The target was a heavy metal-responsive transcriptional regulator from Alphaproteobacteria.

Target sequence: MVPVMLISQIAKQTGVTKDAIRHYVNLGLLRPTPRRAGSRVYKDFSEQDSERLKWIIMGKSLGFTLSEIEHYLTMFMDNNLSREDAAEMFRAKLSEVEDRINQLQTIKARLTEKLETTYSE

Starting minibinder: MTEREEFLDDAEERLDRLEARADEIGPDADDVRERIQRLQRDTAEERRNVDRATDLEFGEFQFYIEGAAIAFSTLLAMVEEAQQ

The two are predicted to dock like this:
């Protein structure tokens, strides 16, 4: 029998909030199995769900949005994501981050200038 | 053993289990099996270059291989369901 987890167990295991996990289920990124126990219906999360959640966490830590992560998985499923395509998507994400850093550096420079001209006198 | 080599060891084990699962399914899983085998070769190549890869290059490979493995597991489950 393959071990399964309740939402509280997979949340504790991964460090992800239950609300986030519910959101991922609603998006179809996690696919727990319903199970009836008496008058209650539980959601059983599999080891595959745990692996998917860990991958989502990794993607988010790299700056990918949840929408982008969902798109990646869809492309893998459809055999539409070559290694070269994935590398290009990774480089595009890096370029987005670099652009944002440049924008923030511009904002920092303007704030610094304001402080120097307004308050150094 | 380095953290990168530990990751590659874990990835190889995961891919071997997926390949064995595809073998048990039989010919209906041939397309997925071929993709698993291609990724096994990619992993061996990454191991040969593990010390030369930048952190960004290795991180890209990690994200790619983890996502592909999830897709293979899902596809194999779909093939199994269709056989029932």
């Amino acid at each position: 029998m393959v071990p399964v987890m309740l939402i509280s167990q997979i949340a504790k295991q991964t460090g992800v909030t239950k609300d986030a996990i519910r959101h991922y289920v609603n998006l179809g990124l996690l696919r727990p199995t319903p199970r009836r126990a008496g008058s209650r219906v539980y959601k059983d999360f599999s080891e595959q769900d745990s692996e998917r959640l860990k991958w989502i966490i990794m993607g988010k830590s790299l700056g990918f949005t949840l929408s982008e992560i969902e798109h990646y998985l869809t492309m893998f499923m459809d055999n539409n994501l070559s290694r070269e395509d994935a590398a290009e998507m990774f480089r595009a994400k890096l370029s987005e981050v670099e652009d944002r850093i440049n924008q923030l550096q511009t904002i920092k420079a303007r704030l610094t200038e304001k402080l120097e001209t307004t308050y150094s006198e | 053993m380095t953290e990168r080599e530990e990751f590659l060891d874990d990835a190889e084990e995961r891919l071997d289990r997926l390949e064995a699962r595809a073998d048990e399914i039989g010919p209906d899983a041939d397309d997925v099996r071929e993709r698993i085998q291609r990724l096994q070769r990619d992993t061996a190549e990454e191991r040969r270059n593990v010390d030369r890869a930048t952190d960004l290059e290795f991180g890209e490979f990690q994200f790619y291989i983890e996502g592909a493995a999830i897709a293979f597991s899902t596809l194999l489950a779909m093939v199994e369901e269709a056989q029932q």

All structures and binding outcomes here are computed predictions, with no measured affinities behind them.

## Design 1

The binder mutations R14I, L56Y, F63L and T74H were together expected to hurt binding severely. No reliable complex emerged. In the starting design, F63 on helix 3 had nestled among the target's W55, M58, G59, L62, Y72 and F90, with L56 also against F90. R14 had paired with target E51, and T74 had hydrogen-bonded to target R52. With all four changed, no single cause stood out.

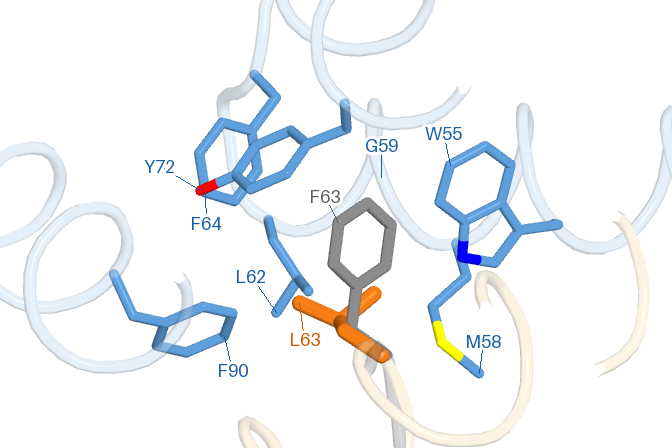
F63L, overlaid on the starting pose near target W55, M58, Y72 and F90, with the old side chain gray, the new one orange and target residues blue. Only one of the repeated predictions is pictured each time, with dashes for its possible hydrogen bonds; some don't hold up in repeat predictions, and the text doesn't count them.

## Design 2

F72A was predicted to leave binding about unchanged. Neither side chain at this helix 3 position held a lasting target contact, so the ring seemed dispensable. The starting design remained the incumbent.

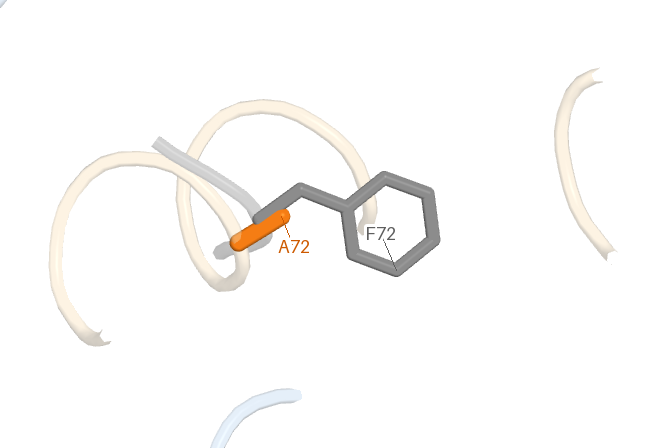
F72A, with no target residue near enough to draw.

## Design 3

Q62G was expected to make little difference to affinity and was not kept. The glutamine, on helix 3, had only grazed target M58, so glycine probably gave up little.

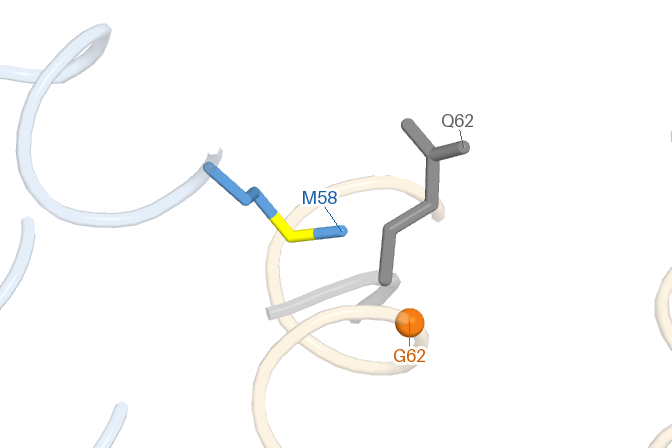
Q62G beside target M58.

## Design 4

Combining R14A, R35H and Y64E was predicted to impair binding drastically, leaving no credible pose. Binder Y64 had rested against the target's F76, S82, R83 and A86, and R35 on helix 2 had hydrogen-bonded to target N79 and the F76 backbone. Glutamate could offer no comparable ring surface, though the arginine losses may also have mattered.

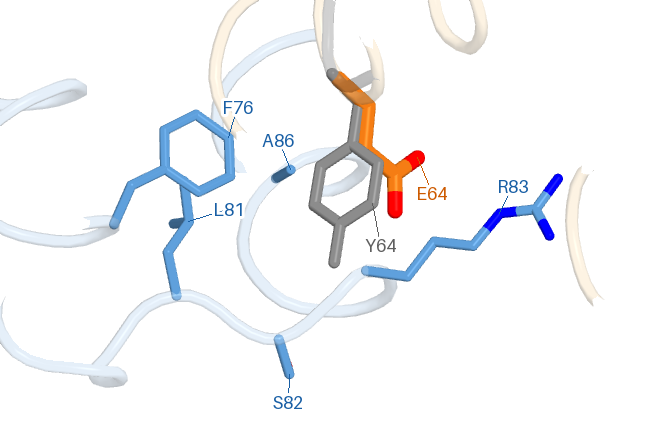
Y64E, overlaid on the starting pose near target F76, S82, R83 and A86.

## Design 5

Affinity was expected to fall with R14K, R35K, F61L and Y64R. K14 preserved the salt bridge to target E51, but K35 lost the arginine's hydrogen bonds and L61 lost touch with target R83. R64 still met target F76 while bringing positive charge close to R83. Trading two rings there for less contact and possible repulsion may have contributed.

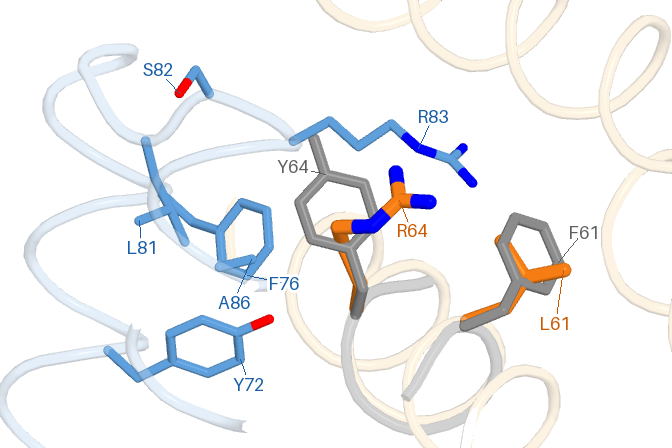
Y64R and F61L near target F76, R83 and A86.

## Design 6

M78E was predicted to improve binding and became the incumbent. Late in helix 3, the methionine had brushed target M77, while the glutamate lightly touched both M77 and R31. A polar group may have suited the neighborhood of that arginine better, although such faint contacts explained little.

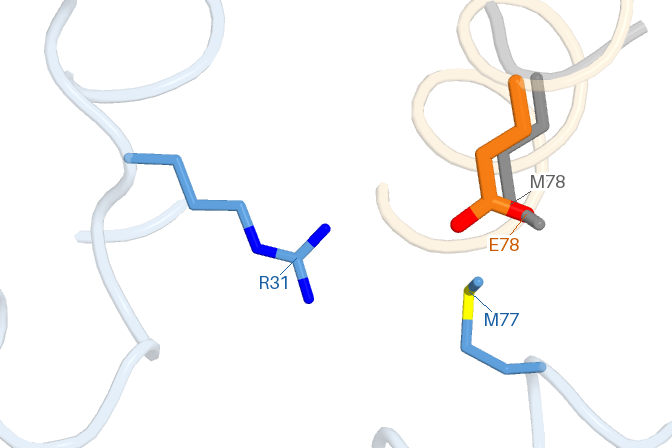
M78E near target R31 and M77.

## Design 7

I70F was expected to reduce affinity sharply and was dropped. The ring, on helix 3, met the same target residues as isoleucine: R52, W55 and L73. Binder F63 shifted from target M58 and G59 toward F64, while binder E60 gained a salt bridge to target R91. The extra bulk may have unsettled the packing in this background, but the contacts did not account for so large a loss.

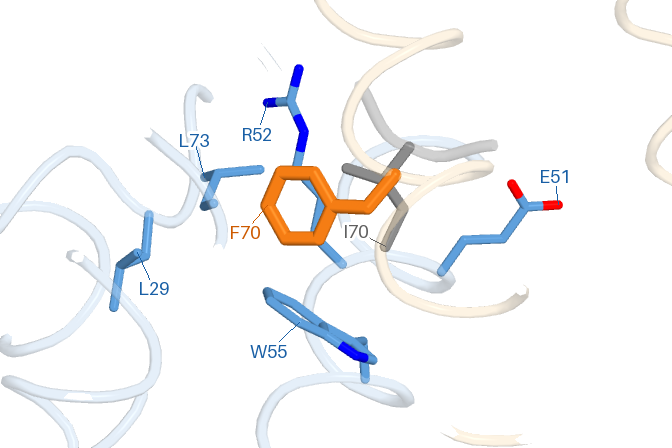
I70F among target L29, R52, W55 and L73.

## Design 8

A77D was expected neither to help nor to hurt. On helix 3, alanine had made no stable contact, and aspartate merely skimmed target Q48 without finding a charged partner. The incumbent stayed.

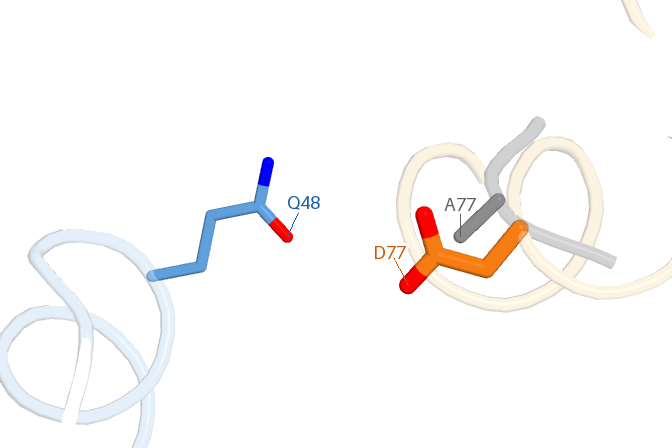
A77D beside target Q48.

## Design 9

Together, G59A, A69G, I70F and F72V were predicted to impair binding. F70 retained target R52 and L73 but lost W55, and binder R14 lost its salt bridge to target E51. Binder position 59 still only grazed target F90, and positions 69 and 72 made no lasting contact, though glycine may have loosened helix 3.

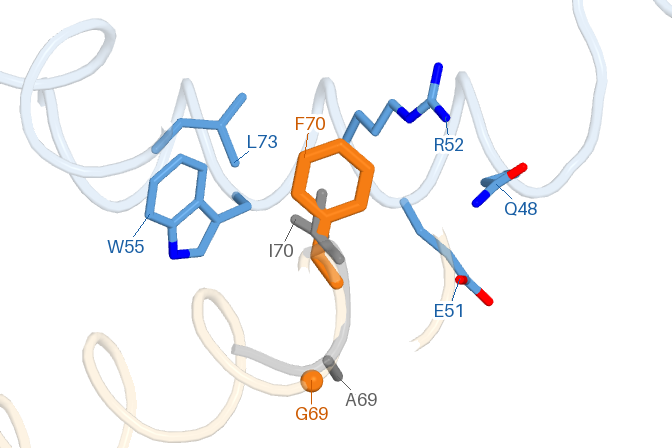
I70F and A69G near target R52, W55 and L73.

## Design 10

The set E13A, Q37A, A68M and E78M was expected to hurt. Binder positions 13 and 37 stayed off the interface, and M68 reached only target F76, as alanine had. Restoring M78 removed the light contact with target R31 and undid the gain of design 6, making it a plausible contributor.

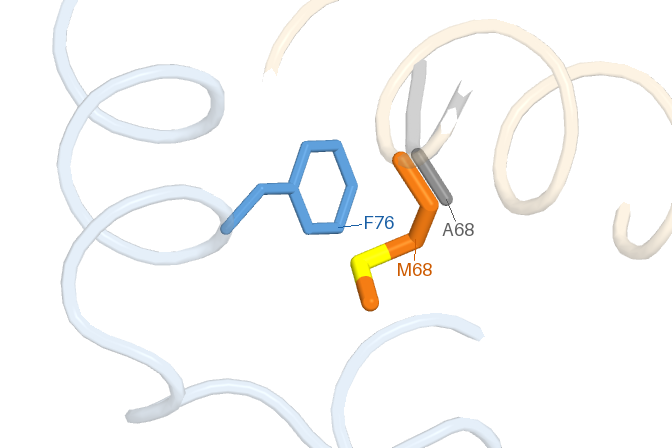
A68M beside target F76.

## Design 11

A53V, E66K, I70F and L75E were expected to reduce affinity, despite new contacts. F70 additionally reached target L29 and I56, and K66 paired with target E51, while V53 in a loop made no steady contact. However, binder R14 lost its own bridge to E51, and binder A71 lost target M77. E75 also placed a charge against that hydrophobic methionine, which may have offset the gains.

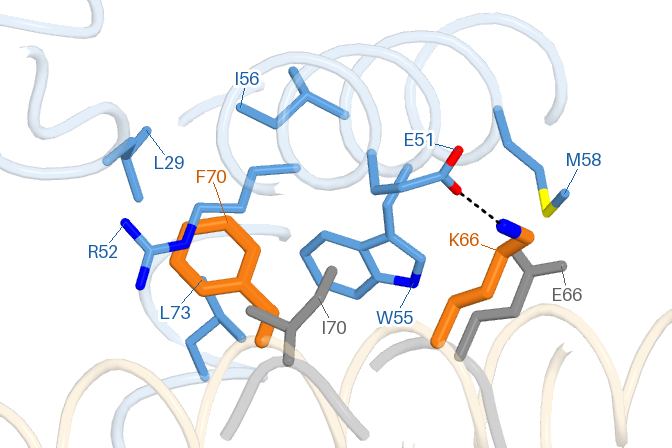
I70F and E66K near target L29, E51, W55 and I56.

## Design 12

Binding was predicted to be greatly impaired by F63E, E66G and T74M, and no trustworthy pose was found. Glutamate replaced the ring in the largely hydrophobic patch around target W55 and F90, and glycine may have weakened helix 3. Methionine could not reproduce T74's hydrogen bonds to target Q48 and R52. Design 1 had also changed both 63 and 74, so their roles remained entangled.

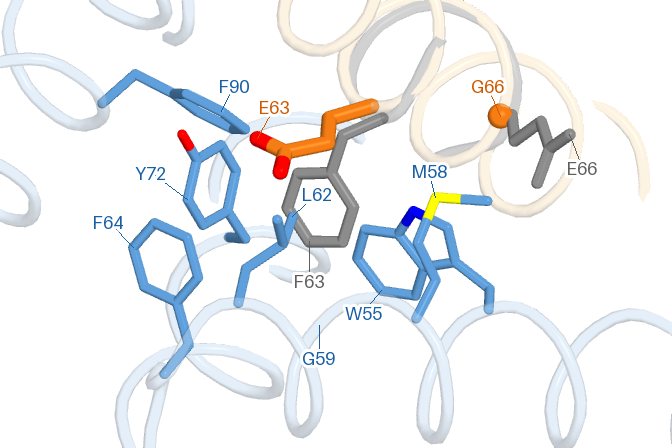
F63E and E66G, overlaid on the incumbent's pose near target W55, M58 and F90.

## Design 13

L56E, I70P, F72A and E80R were expected to hurt considerably. E56 left target F90 and scarcely reached L94. P70 gave up target W55 and L73, only brushing Q48, E51 and R52, while A72 and R80 had no stable partners. Lost hydrophobic packing and a proline within helix 3 were likely causes.

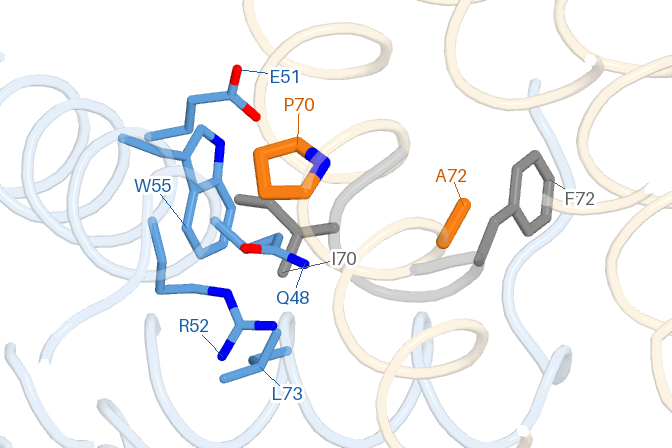
I70P and F72A near target R52, W55 and L73.

## Design 14

Q40R, E66Q and V79A were expected to enhance affinity, and all three entered the incumbent. Binder positions 40 and 79 made no steady contact, and Q66 skimmed target W55 and M58 as glutamate had. Binder R38 gained a hydrogen bond to target N79. Removing a negative charge near target E51 may have helped, but no mutation was isolated.

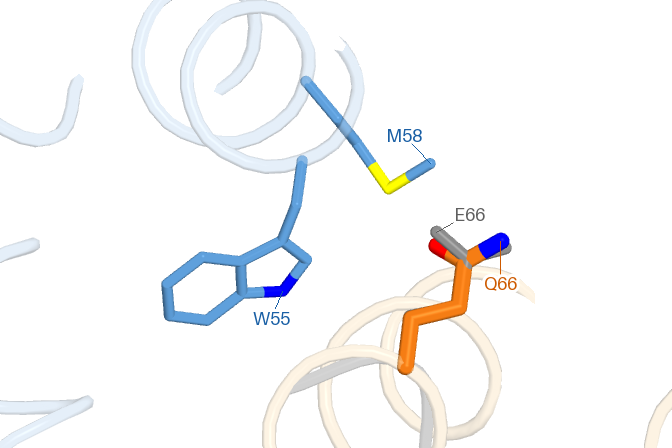
E66Q near target W55 and M58.

## Design 15

With R38Q, D42Q and E78Y, predicted binding held about level, so the incumbent stood. On helix 2, Q38 lost the hydrogen bond to target N79, and position 42 still only grazed target R83. Y78 exchanged the salt bridge that E78 by then made with target R31 for packing against R31 and M77, which may have compensated.

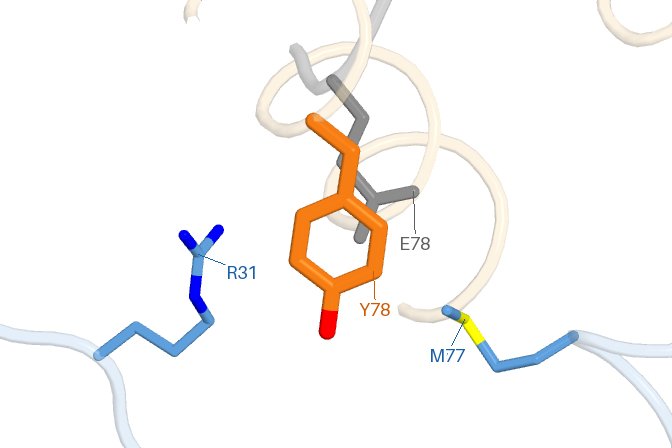
E78Y near target R31 and M77.

## Design 16

I70F, F72A, A77D and E80R were together predicted to improve binding and were adopted. F70 added target L29 and I56 to isoleucine's contacts. D77 formed salt bridges with target R31 and R52, and binder R17 gained one with target E51. A72 and R80 had no steady partners, and contacts with target N79 disappeared.

On earlier incumbents, I70F alone had been expected to hurt badly, and F72A and A77D had each looked neutral. F70's wider reach had also appeared in design 11 without a predicted gain. The benefit therefore seemed to depend on the combination.

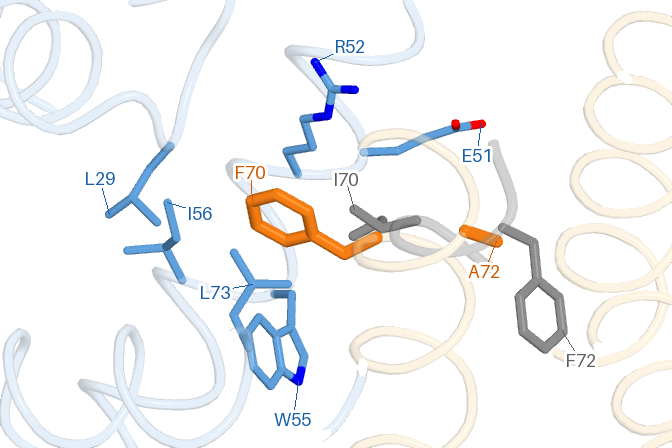
I70F and F72A near target L29, R52, W55, I56 and L73.

## What the predictions favored

Design 16 was the best overall, with a confidently modelled interface and far better predicted binding than the start. It carried Q40R, E66Q, I70F, F72A, A77D, M78E, V79A and E80R.

Final sequence: MTEREEFLDDAEERLDRLEARADEIGPDADDVRERIQRLRRDTAEERRNVDRATDLEFGEFQFYIQGAAFAASTLLDEAREAQQ

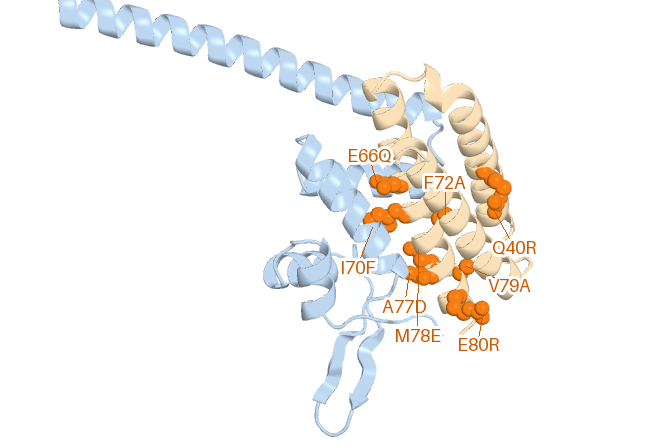
The final complex, with the target pale blue, the binder pale orange and side chains changed from the start as orange spheres.

The predictions favored a hydrophobic face on binder helix 3, with aromatic rings at 63 against target W55 and F90, and at 64 against target F76 and R83. Binder L56 covered target F90 and L94, while A68, A71 and L75 lay against target F76 or M77. Position 70 suited a hydrophobic side chain, with phenylalanine favored only alongside other changes.

Around this core, the best model paired opposite charges. Binder D77 and E81 met target R31, with D77 also reaching R52, and binder E46 and E60 met target R83 and R91, respectively. Binder R14 and R17 faced target E51, while R35, R38 and S73 supplied hydrogen bonds.

The predictions argued against charges at binder positions 56, 63, 64 and 75, proline at 70, and replacing F63 and T74 together, although these warnings all came from designs with several mutations.